Shaping a minibinder against L-2,4-diaminobutyric acid acetyltransferase

A tryptophan on one strand of L-2,4-diaminobutyric acid acetyltransferase marks the site for this 77-residue minibinder. Around it lie a largely nonpolar helix face and loops carrying acidic side chains. All structures here are modeled, and every effect on binding is a prediction drawn from them, not a measurement.

Target sequence: MTSPDRTSTLPEVSYRAPRLADATQVHALVDACKPLDLNSVYAYMLLCTHFADTCAIAEQDGRPVGLVSGYLEPSTSGVLFIWQVAVSPTVRGRGVAKRLLEEVLDRPACRHVHHLETTITPSNEASWSLFRAFARDRNTNFHDSTLFRSEDFGTDDHEEEQLVRIGPF

Starting binder: GELSLQERALYELIFDMMLSKVLKHKKENGEFSEELFEKYAKMAVERAKKMSKNPEAIEELAEEIKKEKREKIKKEN

Predicted complex (target, then binder):
């Protein structure tokens, strides 16, 4: 006896590069995704235009429900830096974040990428889980180090930011 | 060398990322902190310089961005 919910059709999630017109909805998506820092709408306009080739959105019913944003580091060949990964609560648990990373890494712009870098605060368990799984899936190294200590932020309660470097792959 | 449009956009993103923390602090505490602004701006410059082959161009761009972001953050609210 097969479960009825295994034969159900869930609303489809599709993946594409962002465009300028996506920026305000992407800004709203990030605003809804605690604990992510919210940048200006202008920052998301830049990501959706100048960096579209290294960003991806997940879309459901014509609306952004996921974002990965990043850029190729200009002075270090083959390194993709990931700014933010945001996934709407409405599509969590469906592998959207992993698919977004795969979408970006499959781009022609990323064909020579052999390391991924990102920054993660210690309390952001979802991000740690995502990037540890990414490294595991590629049978490669996962290295983390302190990028910004709490005293660099001027308060005792602000979490350190960790630099994560994954590769080679 | 001059910075390309994409390089300028990258450094504007780095500054926005760092300086958005100053805006968050202002919203939580009710006042702009010049000390925190200068601290995060310095960190943004240091990060941008690590990524750049032209650190002098970063210093010039940083002064432009700082002027704009300082005024925006002070006005927010």
């Amino acid at each position: 006896m097969t479960s009825p919910d295994r034969t159900s059709t869930l609303p489809e999630v599709s993946y594409r590069a962002p465009r300028l017109a996506d920026a305000t909805q992407v800004h709203a998506l990030v605003d809804a995704c605690k604990p992510l820092d919210l940048n200006s709408v202008y920052a998301y306009m830049l990501l959706c235009t100048h960096f579209a080739d290294t960003c991806a959105i997940a879309e459901q019913d014509g609306r952004p429900v996921g974002l990965v944003s990043g850029y190729l580091e200009p002075s270090t060949s083959g390194v993709l830096f990931i700014w933010q990964v945001a996934v709407s609560p409405t599509v969590r648990g469906r592998g959207v974040a992993k698919r977004l990373l795969e979408e970006v890494l499959d781009r022609p712009a990323c064909r020579h990428v052999h390391h991924l870098e990102t920054t993660i605060t210690p309390s952001n368990e979802a991000s740690w889980s995502l990037f540890r799984a990414f490294a595991r899936d590629r049978n490669t190294n996962f290295h983390d180090s302190t990028l910004f200590r709490s005293e660099d932020f001027g308060t005792d309660d602000h979490e350190e930011e960790q630099l994560v470097r994954i590769g080679p792959f | 060398g001059e910075l390309s449009l994409q390089e300028r956009a990258l450094y504007e993103l780095i500054f926005d990322m760092m300086l958005s923390k100053v805006l968050k602090h202002k919203k939580e505490n009710g006042e702009f902190s010049e000390e925190l602004f200068e601290k995060y701006a310095k960190m943004a410059v240091e990060r941008a310089k690590k990524m750049s082959k032209n650190p002098e161009a970063i210093e010039e761009l940083a002064e432009e961005i700082k002027k704009e972001k300082r005024e925006k953050i002070k006005k927010e609210n």

The binder's first helix lays Leu10, Leu13 and Met17 across a surface that includes the target's Leu47, Phe51, Tyr71 and Trp83. Its second helix reaches the target's Ser75 and Phe153. Every mutation is in the binder, and each variant is built from and compared with the running best, initially the starting design.

Q: What comes of Leu13 to Phe, Lys24 to Arg and Met51 to Arg?

A: The variant is predicted to diminish binding and is set aside. In the first helix, Phe13 reaches the target's Asn39 but gives up the leucine's contacts with Leu46 and Phe51. Arg24 and Arg51 form salt bridges with the target's Asp37 and Glu73, while the binder's backbone hydrogen bonds to Ser75 disappear. The new charge pairs may not repay the lost packing and backbone pairing.

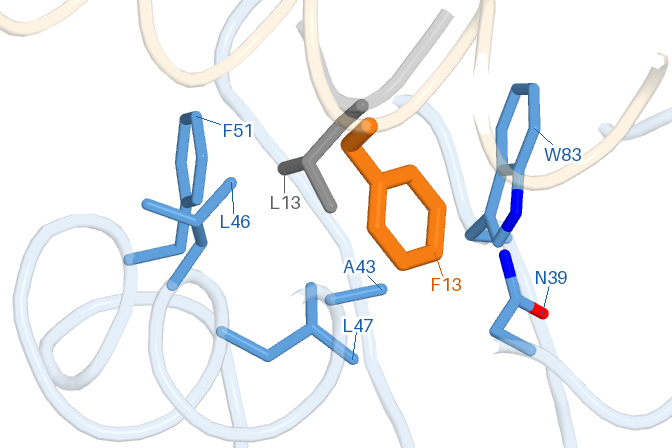
Leu13 to Phe near the target's Leu46, Phe51 and Trp83, with the old side chain gray, the new one orange and target residues blue. Each close-up shows one of several predicted models, with close polar atoms joined by dashes; the text counts only contacts that most of the models share.

Q: How do Gln6 to Leu, Leu36 to Gln and Lys39 to Asp fare?

A: They are computed to be strongly unfavorable and are dropped, with no reliable binding arrangement emerging. Leucine cannot make Gln6's side-chain hydrogen bond to the target's His50 backbone. Lys39, in the second helix, lay against the target's Asp152, which might repel an aspartate. Leu36 only grazed the target's Phe153.

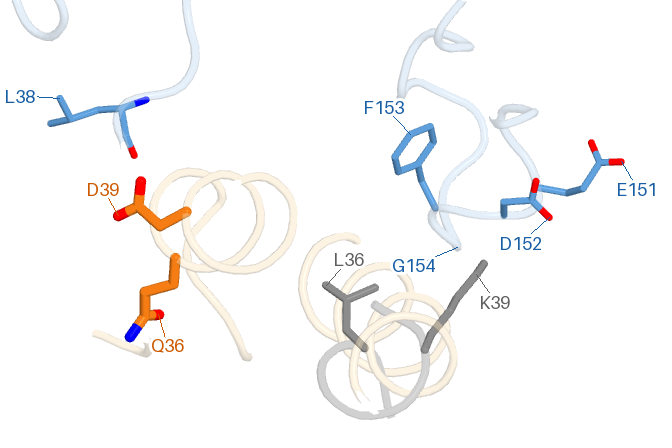
Lys39 to Asp and Leu36 to Gln, overlaid on the earlier design's pose, near the target's Asp152 and Phe153.

Q: What about Glu12 to Gln, Leu36 to Glu and Tyr40 to Gln?

A: Predicted binding diminishes sharply, the binder's placement becomes uncertain, and none is kept. Glu12 had hydrogen-bonded to the target's Tyr42, while Leu36 and Tyr40 lightly touched its Phe153. These modest contacts do not readily explain so large a drop.

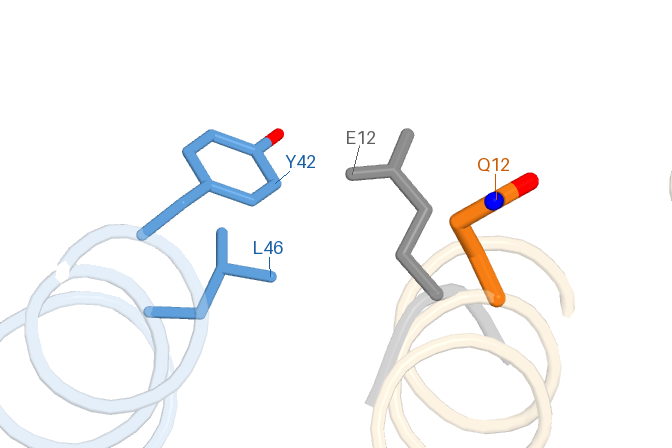
Glu12 to Gln beside the target's Tyr42 and Leu46.

Q: What follows from Glu12 to Leu with Met17 to Gln?

A: This pair is computed to be highly unfavorable and is discarded. Leucine cannot keep Glu12's hydrogen bond to the target's Tyr42, and glutamine puts a polar group where Met17 rested on the target's Trp83. With no trustworthy modeled complex, the two effects cannot be separated.

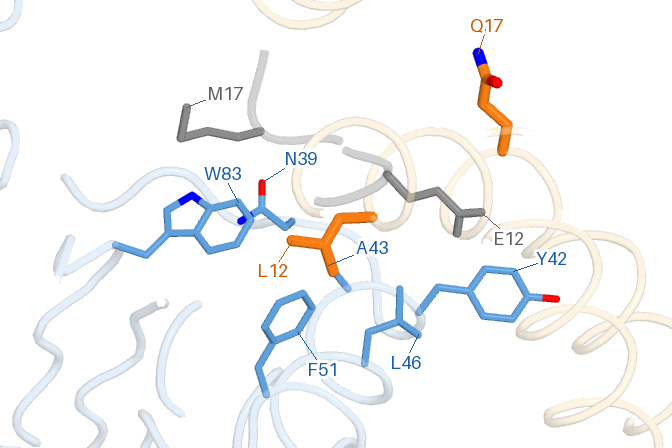
Glu12 to Leu and Met17 to Gln, with the target's Tyr42, Leu46 and Trp83.

Q: And Gln6 to Lys, Ile14 to Leu and Met17 to Ile?

A: The variant is predicted to diminish binding greatly and is not retained. Gln6 had met the target's His50 and Phe51, and Ile14 and Met17 lay by its Trp83. A new charge near the phenylalanine or altered branching beside the tryptophan could disturb the fit, but the modeled placement is too doubtful to tell.

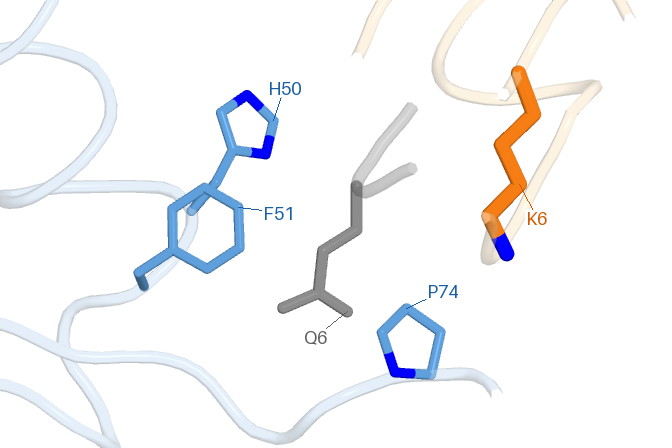
Gln6 to Lys, superimposed on the earlier design's pose, near the target's His50, Phe51 and Pro74.

Q: What is the effect of Leu10 to Glu with Lys39 to Arg?

A: It is computed to be very unfavorable, yielding no dependable complex, so the starting design stays. Leu10 nestled among the target's Phe51, Tyr71 and Pro74, where a carboxylate would probably be costly to bury. Arginine preserves Lys39's charge beside the target's Asp152, making position 10 the likelier cause.

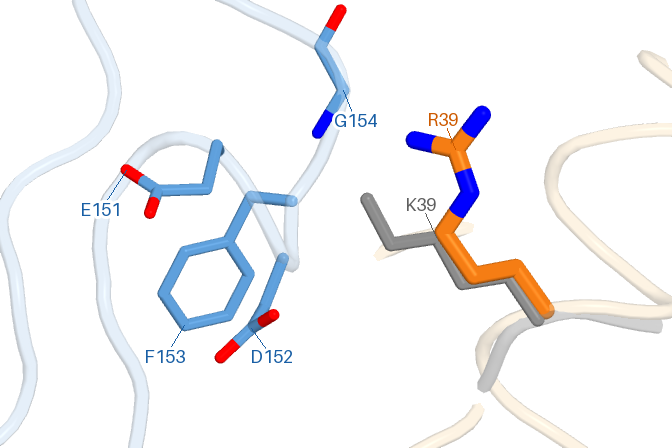
Lys39 to Arg, placed on the earlier design's pose, by the target's Asp152 and Phe153.

Q: What does Met51 to Val do alone?

A: It is predicted to boost binding, and this variant becomes the running best. At the end of the second helix, valine gives up methionine's contact with the target's Tyr71 but keeps the backbone hydrogen bonds to Ser75. Nearby, the binder's Arg47 gains a salt bridge with the target's Glu73, and its Lys53 settles against Pro74. A shorter side chain may let this stretch sit more snugly against the target loop.

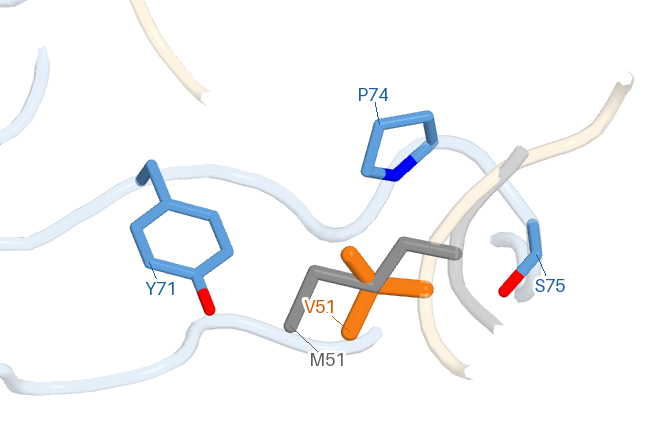
Met51 to Val near the target's Tyr71, Pro74 and Ser75.

Q: How does Gln6 to Tyr with Met17 to Gln turn out?

A: The pair is computed to be favorable, and both mutations are carried forward. Tyr6 still lies against the target's Phe51 and hydrogen-bonds to the backbone of Leu72 instead of His50. Its ring and hydroxyl plausibly suit an aromatic neighbor beside an available backbone group. The binder's Glu7 also gains contact with the target's Pro74. Gln17 rests on the target's Trp83 as methionine did, so glutamine is tolerated here despite its part in an earlier setback. Neither mutation can take sole credit.

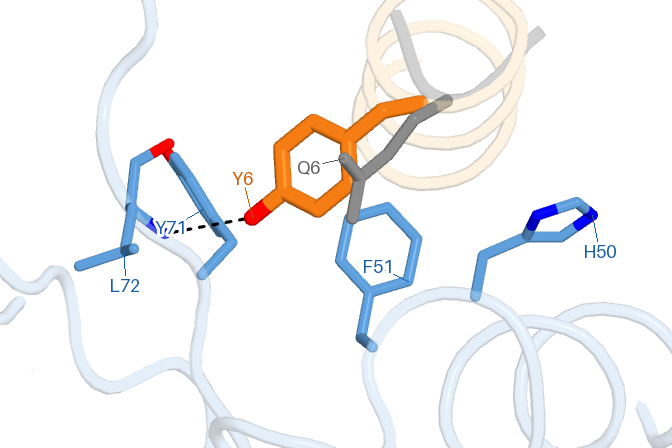
Gln6 to Tyr with the target's His50, Phe51, Tyr71 and Leu72.

Q: What happens with Asp16 to Leu?

A: This mutation is predicted to diminish binding, so aspartate stays. Midway along the first helix, Asp16 hydrogen-bonds to both the side chain and backbone of the target's Ser40. Leucine keeps contact with the target's Ala43 and adds Tyr42, but cannot form those bonds. Satisfying the polar groups at the start of this target helix appears to be worth more than extra nonpolar contact.

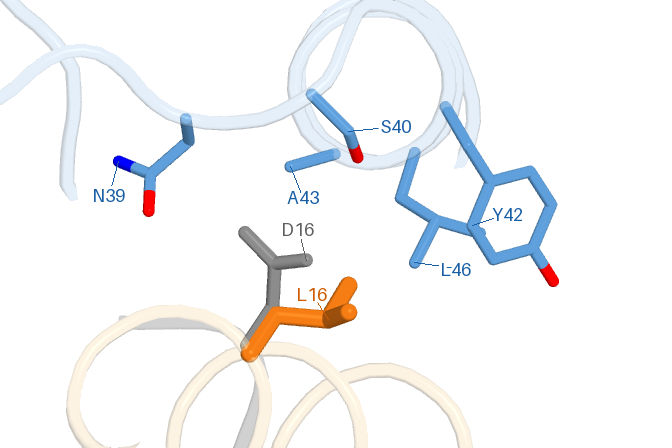
Asp16 to Leu beside the target's Ser40, Tyr42 and Ala43.

Q: What results from Ala9 to Asn, Ile14 to Phe and Glu28 to Lys?

A: Together they are predicted to boost binding, giving a new running best. Ile14 touched the target's Trp83, whereas Phe14 spans both Trp83 and Tyr71. Asn9 keeps alanine's contacts with the target's His50 and Phe51, and position 28 has no lasting contact before or after. Elsewhere some contacts are gained and others lost, including that of the binder's Met18 with the target's Phe148. Fuller aromatic packing is a plausible explanation, though Phe14 is not tested alone.

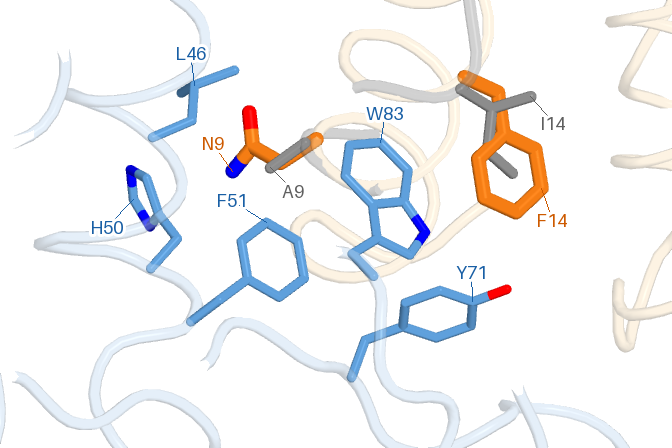
Ala9 to Asn and Ile14 to Phe among the target's His50, Phe51, Tyr71 and Trp83.

Q: What do Leu5 to Phe and Asn29 to His bring?

A: Predicted binding is essentially unchanged, and the running best stands. Near the start of the first helix, Phe5 leans on the target's His50, which leucine only brushed, but the binder's Asn9 loses that same partner. One contact may simply replace another. Position 29 makes no persistent contact in either form.

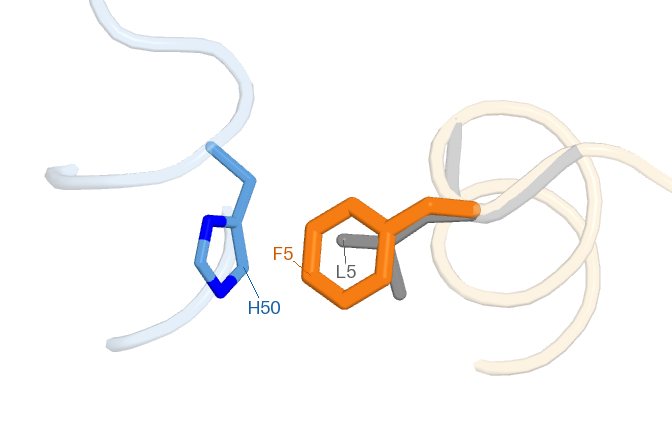
Leu5 to Phe next to the target's His50.

Q: And Leu5 to Phe paired with Glu35 to Lys?

A: The computed effect is about neutral, and neither is adopted. Phe5 again takes over contact with the target's His50 from the binder's Asn9. Position 35, in the second helix, stays free of steady target contact with either charge. The repeat suggests that a ring at position 5 adds little.

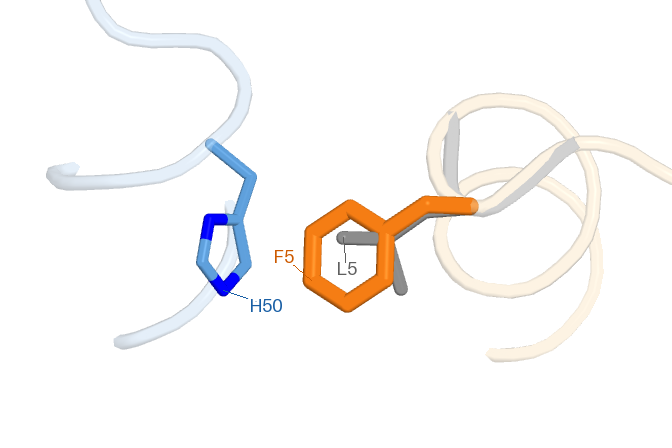
Leu5 to Phe and the target's His50.

Q: How do Glu12 to Ile, Ser20 to Met and Tyr40 to Lys compare?

A: They leave predicted binding about level and are not carried forward. Ile12 keeps the contact Glu12 now has with the target's Leu46 but loses Tyr42. Met20 lies against the target's Asn39 and Ser40, which serine scarcely reached. Lys40 gives up tyrosine's packing and hydrogen bond with the target's Phe153. Gains and losses may cancel, and glutamate is evidently not essential at position 12 in this setting.

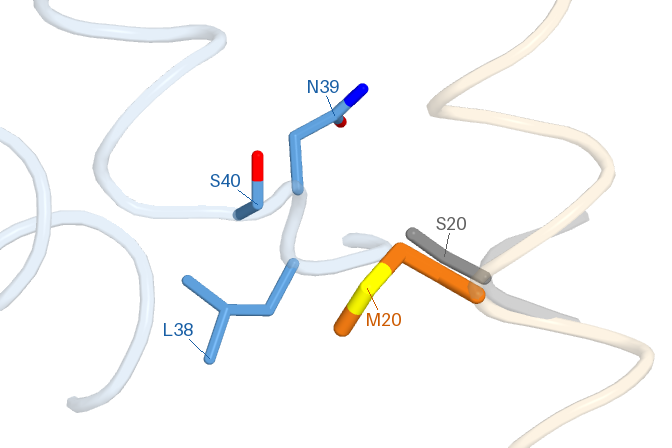
Ser20 to Met by the target's Leu38, Asn39 and Ser40.

Q: What does Leu13 to Phe do alongside Lys39 to Arg?

A: The combination is computed to be unfavorable and is left behind. Phe13 again loses the target's Leu46 and Phe51. Lys39 touched the target's Gly154, and Arg39 adds Phe153 and a hydrogen bond to the Asp152 backbone, although the binder's Lys21 and Tyr40 lose interactions with Phe153. The recurring loss at position 13 suggests that leucine fits this hollow better than a rigid ring, but neither variant isolates it.

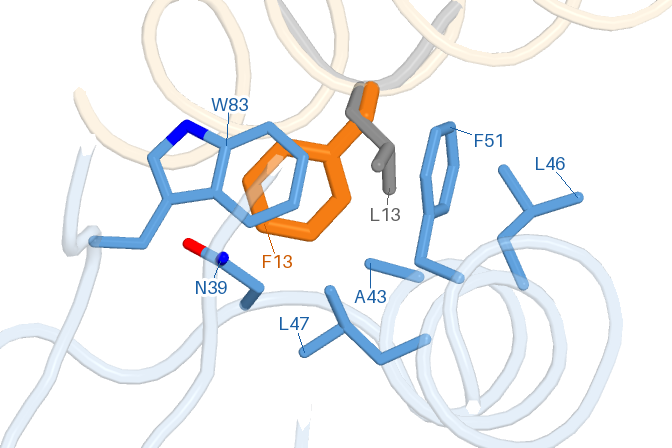
Leu13 to Phe amid the target's Ala43, Leu46, Leu47, Phe51 and Trp83.

Q: What comes of Lys28 to His with Arg47 to Phe?

A: They are predicted to diminish binding severely, leaving no credible placement, and are rejected. Lys28 had no stable target contact, and Arg47, in the second helix, only skimmed the target's Tyr71 and Phe81. A ring might crowd that aromatic cluster, but the contacts leave the size of the loss unexplained.

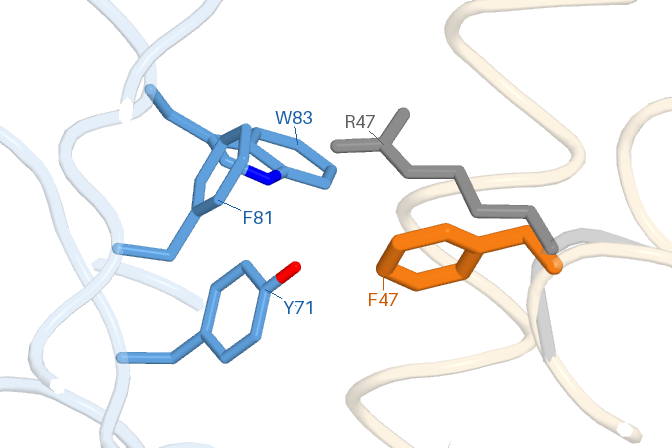
Arg47 to Phe, mapped onto the earlier design's pose, near the target's Tyr71, Phe81 and Trp83.

The overall best design carries Gln6 to Tyr, Ala9 to Asn, Ile14 to Phe, Met17 to Gln, Glu28 to Lys and Met51 to Val. It is predicted to bind far better than the start, with a confidently modeled interface.

Final binder: GELSLYERNLYELFFDQMLSKVLKHKKKNGEFSEELFEKYAKMAVERAKKVSKNPEAIEELAEEIKKEKREKIKKEN

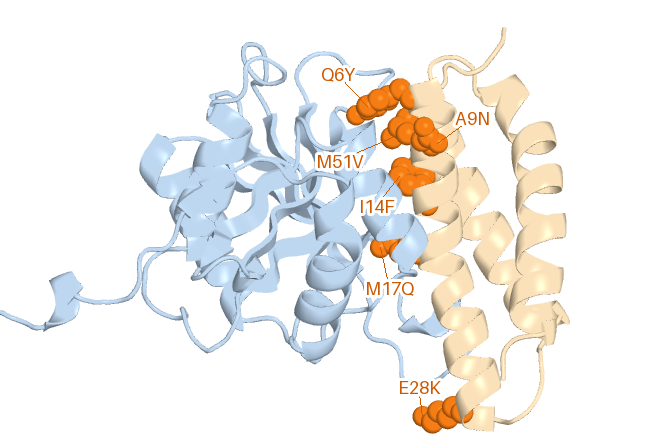
The whole final complex, with the target pale blue, the binder pale orange and side chains that differ from the start as orange spheres.

For this target, the predictions favor a first helix with a nonpolar center and polar anchors. Binder leucines at 10 and 13 cover the surface around the target's Phe51, with Leu13 also reaching Leu46, Leu47 and Trp83. Phenylalanine at 14 spans the target's Tyr71 and Trp83, and tyrosine at 6 combines packing with a hydrogen bond to its Leu72 backbone, though both arrived with other mutations. Aspartate at 16 has direct support as the partner of the target's Ser40, and lysine at 21 pairs with its Asp37.

In the second helix, the predictions favor compact valine at 51, with the backbone bonded to the target's Ser75, while the binder's Tyr40 and Met43 cover the target's Phe153. They argue against leucine at 16 and, less certainly because other mutations came along, against an acid at 10 or 39 and phenylalanine at 13 or 47.